Side-chain replacements in a minibinder against a Eubacteriales anti-sigma regulatory factor

The starting design is a 69-residue minibinder that rests two helices against a helical surface of its target, an anti-sigma regulatory factor from Eubacteriales. Every structure and binding outcome here comes from computation, not experiment.

Target sequence: MNEDRVSLKVPAKPEYILVIRLTTSAVASRAGFGVDEIEDIKVAVAEAGIVIMNQQNGTGAIELDYEVDGEKGIWISICPSEERETDQSYTENEQAELSFYIMESLMDGIEKKEEDGTIRKLKMHKKFGG

Starting binder: PTKEEKLEKWLKQDQEKFAQFLKDNGAKYIQYKKDGSLESNPEGFKIFAAVIQFSSRIKATQRLLAQYN

Backbone model:
Amino acid sequence: MNEDRVSLKVPAKPEYILVIRLTTSAVASRAGFGVDEIEDIKVAVAEAGIVIMNQQNGTGAIELDYEVDGEKGIWISICPSEERETDQSYTENEQAELSFYIMESLMDGIEKKEEDGTIRKLKMHKKFGG
Amino acid sequence: PTKEEKLEKWLKQDQEKFAQFLKDNGAKYIQYKKDGSLESNPEGFKIFAAVIQFSSRIKATQRLLAQYN
């Protein structure tokens, strides 16, 4: 009954990063994360969103799912909404490398599902502080 | 190269990209009607989103780099 799960689908256009950031902030705040943790989560999720949006060349849509566990924290998944032509060169350049470094530094876990150099899903985890 | 050296390179690159973005797009952020009131500006929304993302990444990179003091 009380499944606290939020799903978000946005166009893969970069301006929709604002929608992703606002949604992430609201979900993390309701989950009970502190201000500094919310900022870290927002930054990491935005970087993941940009990686996927750029992989799709800004076309189509991406889907996010937020799942809160009252004891363990938050899991956030990001994936392309459907299979599409991708730009694999972006996912292996320095821009994407920084994005992953930021994600890995700010979150407690990052999982990447790839098929033939294309990212099909990014899943991130932030545990409660303490 | 070390992680610190990579972060320094990435920070410089992002700061240069942000500066160039502002040079190319900053004047389009706010538009006014002839009577001086604000005009609806979809380009302003796109620019605002980009500014937020550039600023956020630069700030995060700076914070991560500061850990090497």
């Amino acid at each position: 009954m009380n499944e606290d799960r939020v799903s978000l689908k946005v166009p893969a256009k970069p301006e929709y990063i604002l929608v992703i950031r606002l949604t992430t902030s609201a979900v993390a705040s309701r989950a009970g994360f502190g201000v500094d943790e919310i900022e870290d989560i927002k930054v990491a999720v935005a970087e993941a969103g940009i990686v996927i949006m750029n992989q799709q060349n800004g076309t189509g849509a991406i889907e996010l799912d937020y799942e809160v566990d009252g004891e363990k924290g938050i899991w956030i998944s990001i994936c392309p909404s459907e299979e599409r032509e991708t730009d694999q060169s972006y996912t292996e350049n320095e821009q994407a490398e920084l994005s992953f470094y930021i994600m890995e530094s700010l979150m407690d876990g990052i999982e990447k599902k790839e098929e033939d150099g294309t990212i099909r899903k990014l899943k991130m985890h932030k545990k409660f502080g303490g | 190269p070390t992680k610190e050296e990579k972060l320094e390179k990435w920070l410089k690159q992002d700061q240069e990209k942000f500066a160039q973005f502002l040079k190319d797009n900053g004047a389009k952020y706010i538009q006014y009607k002839k009577d001086g009131s604000l005009e609806s500006n979809p380009e302003g929304f796109k620019i605002f989103a980009a500014v937020i993302q550039f600023s956020s990444r630069i700030k995060a990179t700076q914070r991560l780099l500061a850990q090497y003091n």

On the binder's first helix, Lys6 and Lys9 form salt bridges with target Glu97 and Glu94, while Lys3, Leu7 and Trp10 gather around target Tyr101. The second helix runs from Phe45 and Ala49, against target Glu15 and Leu18, past Arg57 and Arg63, paired with target Glu47 and Asp40, to Leu64 beside target Ile102.

The V51I mutant is predicted to bind no differently from the starting design. Neither valine nor isoleucine at this second-helix position keeps a lasting contact with the target, and Val51 stays.

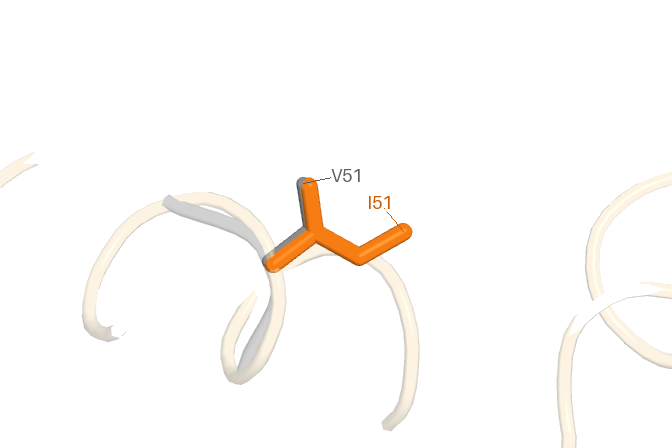
V51I, with no target residue near enough to draw; close-ups show the old side chain in gray, the new in orange and target residues in blue. Dashes in these pictures mark polar contacts in a single prediction; the text follows the consensus of the predictions, so the two can differ.

With Q53F, the binder is expected to hold the target as before. Gln53 hydrogen-bonds to target Glu47 and touches Ile50, whereas phenylalanine lies against target Ala46, Glu47 and Ile50. Binder Arg57 also stops packing against Glu47. The added nonpolar contact may just offset these losses, and Gln53 stays.

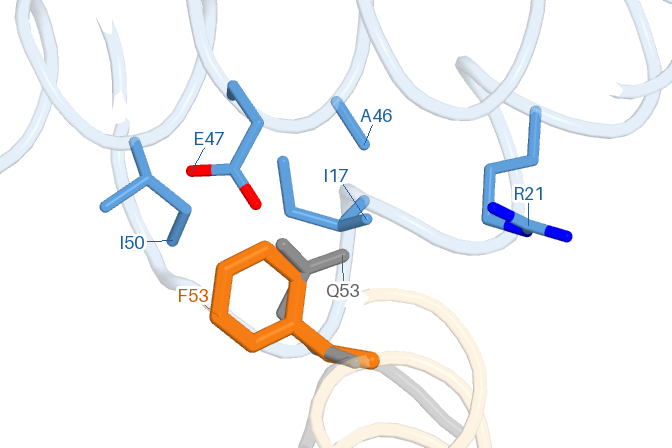
Q53F among target Ile17, Arg21, Ala46, Glu47 and Ile50.

Carrying A49M, the modelled complex appears far less stable. Alanine fits against target Glu15 and Leu18, but methionine keeps only Leu18. Binder Phe45 and Lys46 also lose Glu15, and Phe48 loses Leu18, suggesting that the longer side chain props this part of the second helix away.

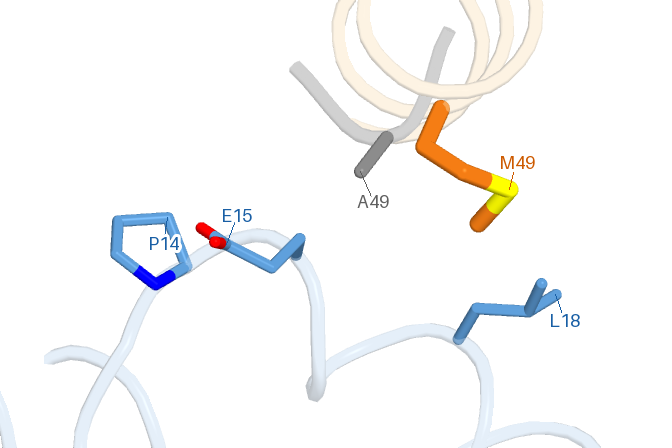
A49M beside target Pro14, Glu15 and Leu18.

For W10M, the computed consequence is a loss in binding. Tryptophan spans target Glu97, Leu98 and Tyr101. Methionine misses Glu97, and the salt bridge from binder Lys9 to target Glu94 goes too. A broad ring probably supports this patch better than a flexible chain.

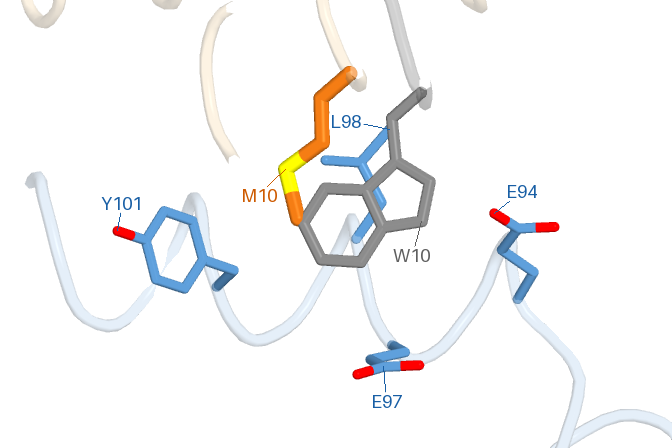
W10M with target Glu94, Glu97, Leu98 and Tyr101.

K17N is expected to bind on par with the best design so far, still the starting one. Both side chains only graze target Gln95 from the first helix, so the replacement is dropped with little apparently at stake.

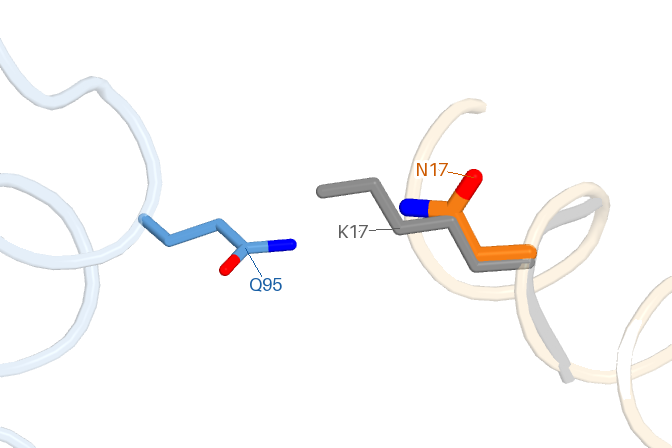
K17N near target Gln95.

The S56P mutant is a far weaker binder in the prediction. Ser56 hydrogen-bonds to target Arg21, while the mutant cannot be placed reliably on the target. Proline lacks a backbone amide hydrogen and likely disrupts the second helix, besides removing the hydroxyl.

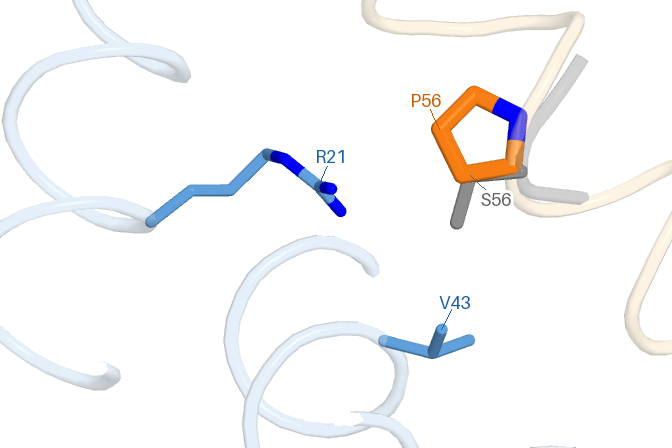
S56P with target Arg21 and Val43.

Once A49L is made, the binder is predicted to hold the target more loosely. Leucine still touches target Glu15 and Leu18, but binder Lys46 loses Glu15, and binder Phe48 and Ile52 lose Leu18. Again, bulk here seems to cost the neighbors their contacts.

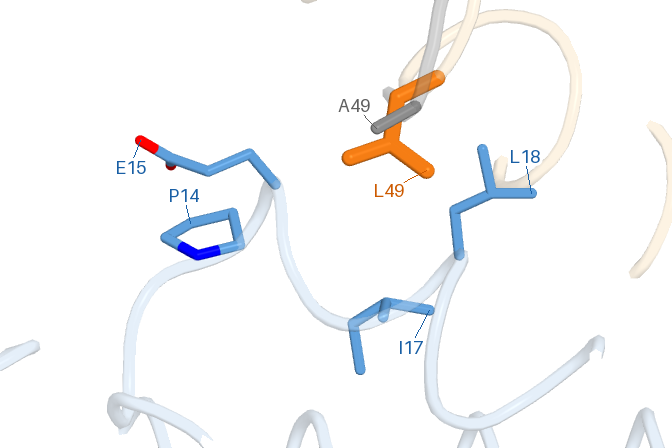
A49L beside target Pro14, Glu15, Ile17 and Leu18.

With K9Y, the modelled complex looks about as stable as before. Tyrosine trades the salt bridge to target Glu94 for a hydrogen bond and packing with the same residue. The exchange seems even, and Lys9 stays.

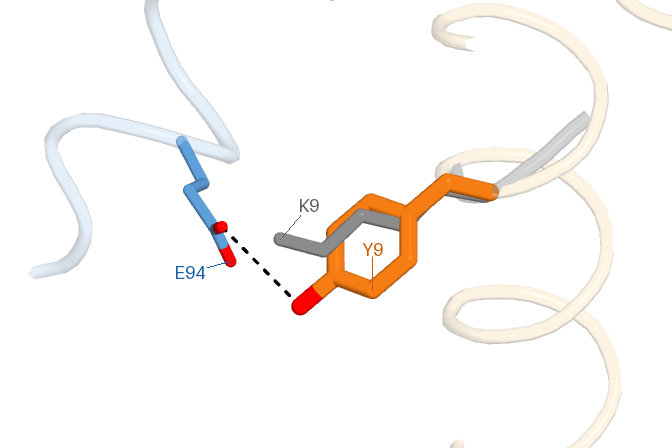
K9Y next to target Glu94.

F45R brings a predicted loss in binding. Phenylalanine covers target Glu15 and Leu18, whereas arginine finds no stable partner despite the nearby glutamate. Binder Ala49 and Ile52 also lose Leu18, which suggests that this patch needs nonpolar cover more than an opposite charge.

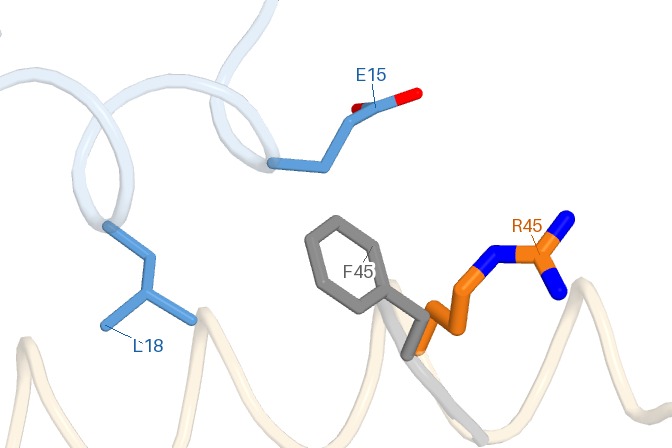
F45R with target Glu15 and Leu18.

A49N is expected to show weaker binding than the best design so far. Asparagine keeps the contact with target Glu15 and hydrogen-bonds to the backbone of target Leu18, but neither it nor binder Ile52 now packs against that leucine. Since polar and nonpolar replacements both fall behind, alanine's advantage is probably its size.

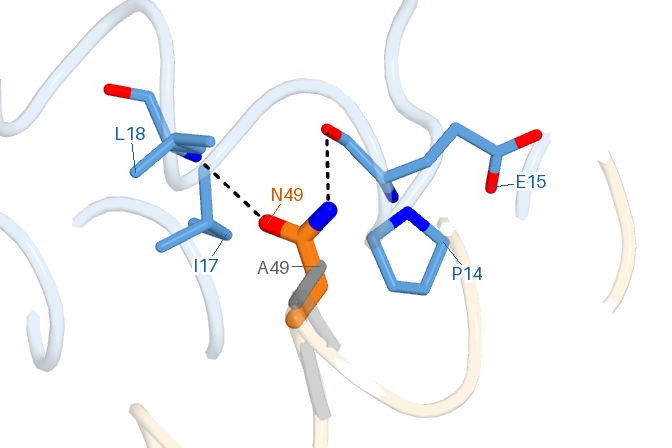
A49N beside target Pro14, Glu15, Ile17 and Leu18.

The L64F mutant is about the same in computed binding. Phenylalanine retains leucine's contacts with target Tyr101, Ile102 and Ser105 and reaches Leu106 as well. The extra reach brings no clear benefit, so it is not kept.

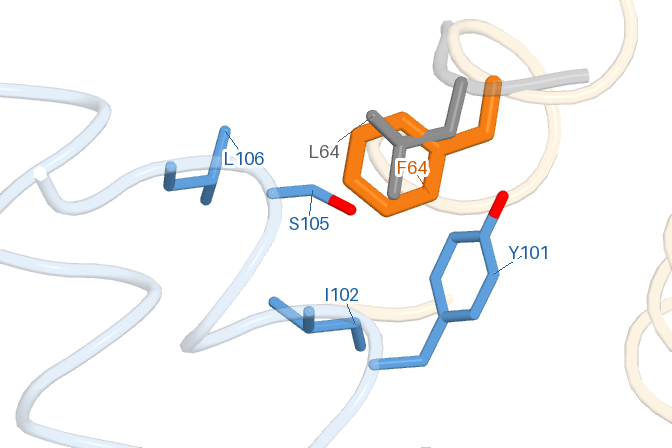
L64F with target Tyr101, Ile102, Ser105 and Leu106.

With Q13H in place, the binder is predicted to bind as before. A glancing contact from the first helix shifts from target Glu94 to Gln95, and the starting design remains the best so far.

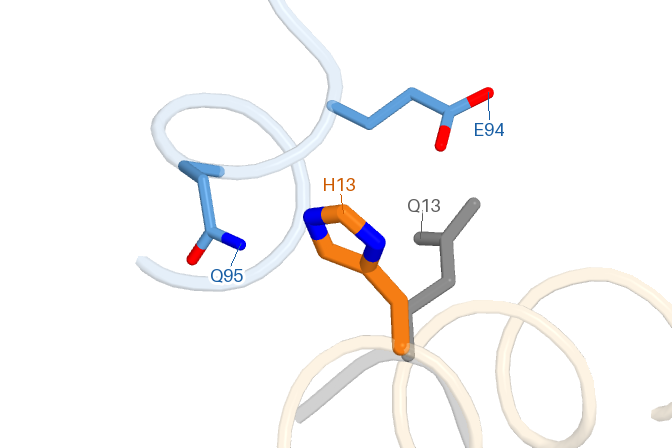
Q13H near target Glu94 and Gln95.

Carrying L64M, the modelled complex appears more stable, and this becomes the best design so far. Methionine touches the same target Tyr101, Ile102 and Ser105 as leucine. Elsewhere, binder Trp10 gains a hydrogen bond to target Glu94, while binder Arg57 loses its packing against target Glu47. The unbranched chain may settle more comfortably, though the contacts alone do not establish why it helps.

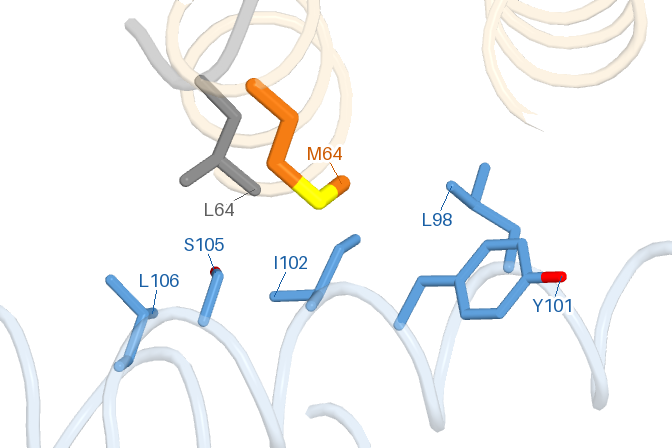
L64M among target Leu98, Tyr101, Ile102, Ser105 and Leu106.

Adding K3Y to that design gives a computed loss in binding. Either side chain leans on target Tyr101. Binder Arg57 regains its packing against target Glu47, but the hydrogen bond from binder Trp10 to target Glu94 disappears, so the cost may be indirect. Lys3 stays.

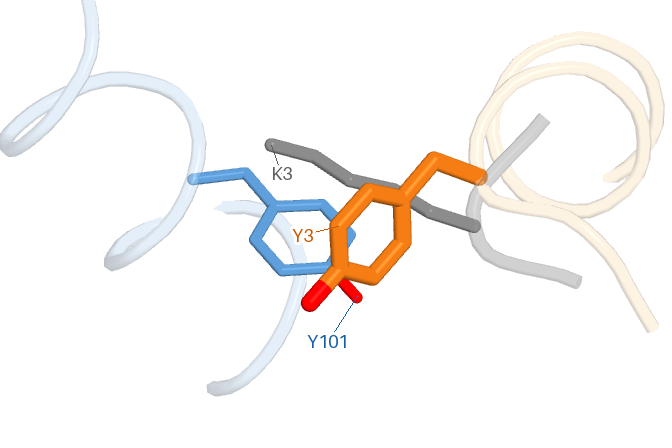
K3Y next to target Tyr101.

W10Y is expected to bind more strongly than the best design so far, and it is carried forward with L64M. Tyrosine keeps the packing against target Glu94, Glu97 and Leu98, gives up Tyr101, and hydrogen-bonds to Glu97 instead of Glu94. Binder Leu7 and Arg57 pick up packing against target Tyr101 and Glu47, respectively. Taken with W10M, this suggests that an aromatic ring with a hydrogen-bond donor suits this partly acidic, partly nonpolar patch, and that the smaller ring fits better.

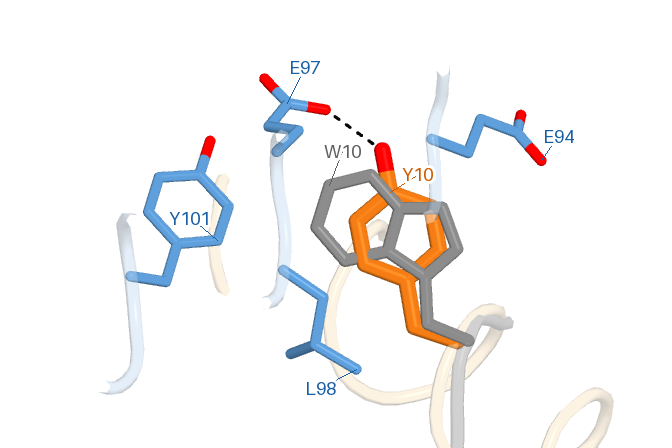
W10Y with target Glu94, Glu97, Leu98 and Tyr101.

The K6Y mutant is predicted to be a far weaker binder. Lys6 forms a salt bridge with target Glu97, and with tyrosine there is no trustworthy bound arrangement to inspect. Lost charge pairing is a plausible cause, though crowding by the ring could contribute.

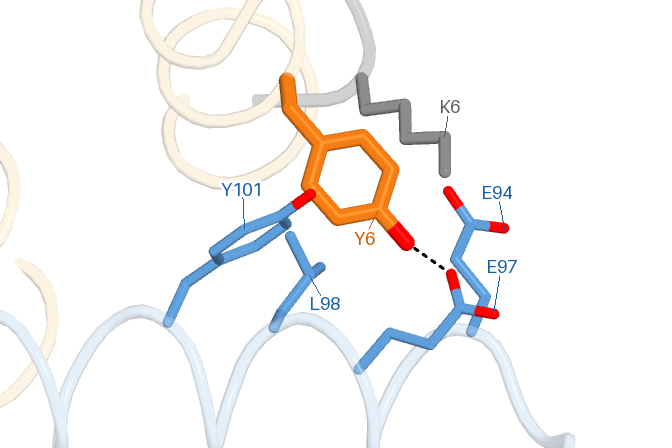
K6Y with target Glu94, Glu97, Leu98 and Tyr101.

Once D35E is introduced, the binder holds the target more tightly in the model, and the replacement joins L64M and W10Y. Neither aspartate nor glutamate here stays in touch with the target. Binder Ala49 gains a contact with target Ile17, but the contacts do not explain how the replacement produces that change.

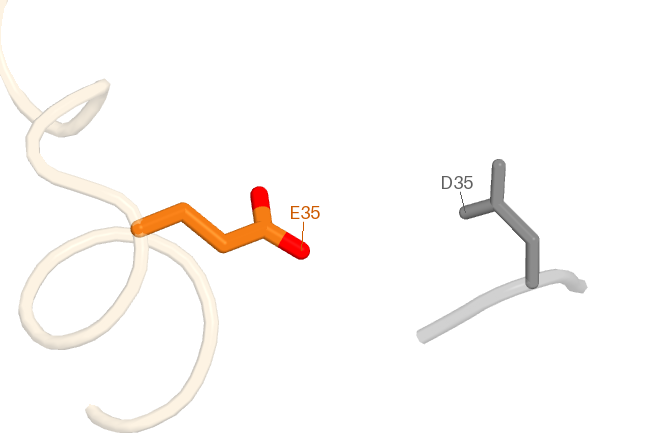
D35E, with the old binder laid onto the new pose and no target residue near enough to draw.

Carrying A60M, the computed complex appears less stable than the best design so far. Alanine touches target Ile102, and methionine extends to Val43 and Leu106 as well. However, binder Leu7 loses target Tyr101 and binder Ala49 loses target Ile17, as though the local bulk shifts how both helices sit. Ala60 stays.

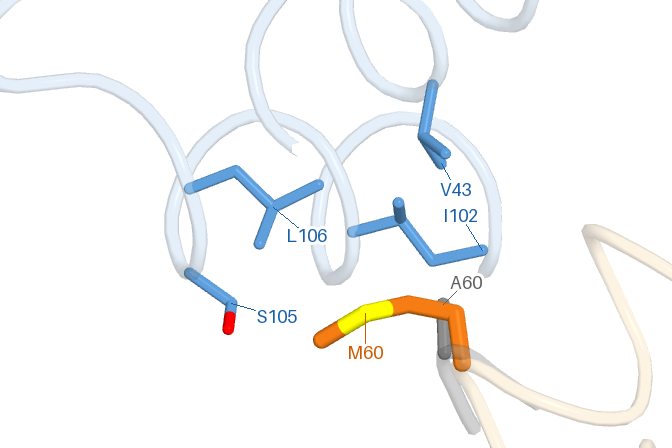
A60M among target Val43, Ile102, Ser105 and Leu106.

The best design overall combines W10Y, D35E and L64M. It is predicted to bind far better than the start, with a confidently modelled interface.

Final binder: PTKEEKLEKYLKQDQEKFAQFLKDNGAKYIQYKKEGSLESNPEGFKIFAAVIQFSSRIKATQRMLAQYN

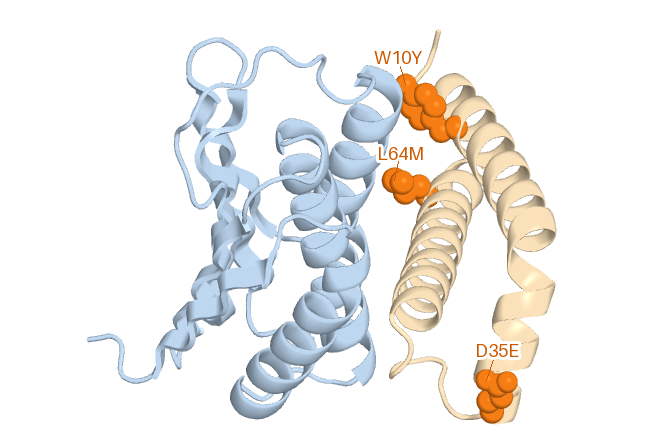
The whole final complex, with the target pale blue, the binder pale orange and the side chains changed by W10Y, D35E and L64M as orange spheres.

Against this target, the predictions favor nonpolar cover for its Leu18, Leu98, Tyr101 and Ile102, along with charged or hydrogen-bonding partners for nearby acidic residues. On the binder's first helix, that means Lys6 and Tyr10 engaging target Glu97, with Lys3 and Leu7 against target Tyr101. On the second, it means nonpolar Phe45, small alanines at 49 and 60, and flexible Met64. Binder Arg57 and Arg63 keep their salt bridges to target Glu47 and Asp40, although no mutant tests them. Away from the interface, binder Glu35 is favored for unclear reasons, while positions 9, 13, 17, 51 and 53 tolerate the replacements tried.

In the binder, the predictions argue against larger side chains at 49 or 60, proline at 56, arginine at 45, methionine at 10, and tyrosine at 3 or 6. They tend to favor a side chain that lets its neighbors stay seated over one that simply reaches more of the target.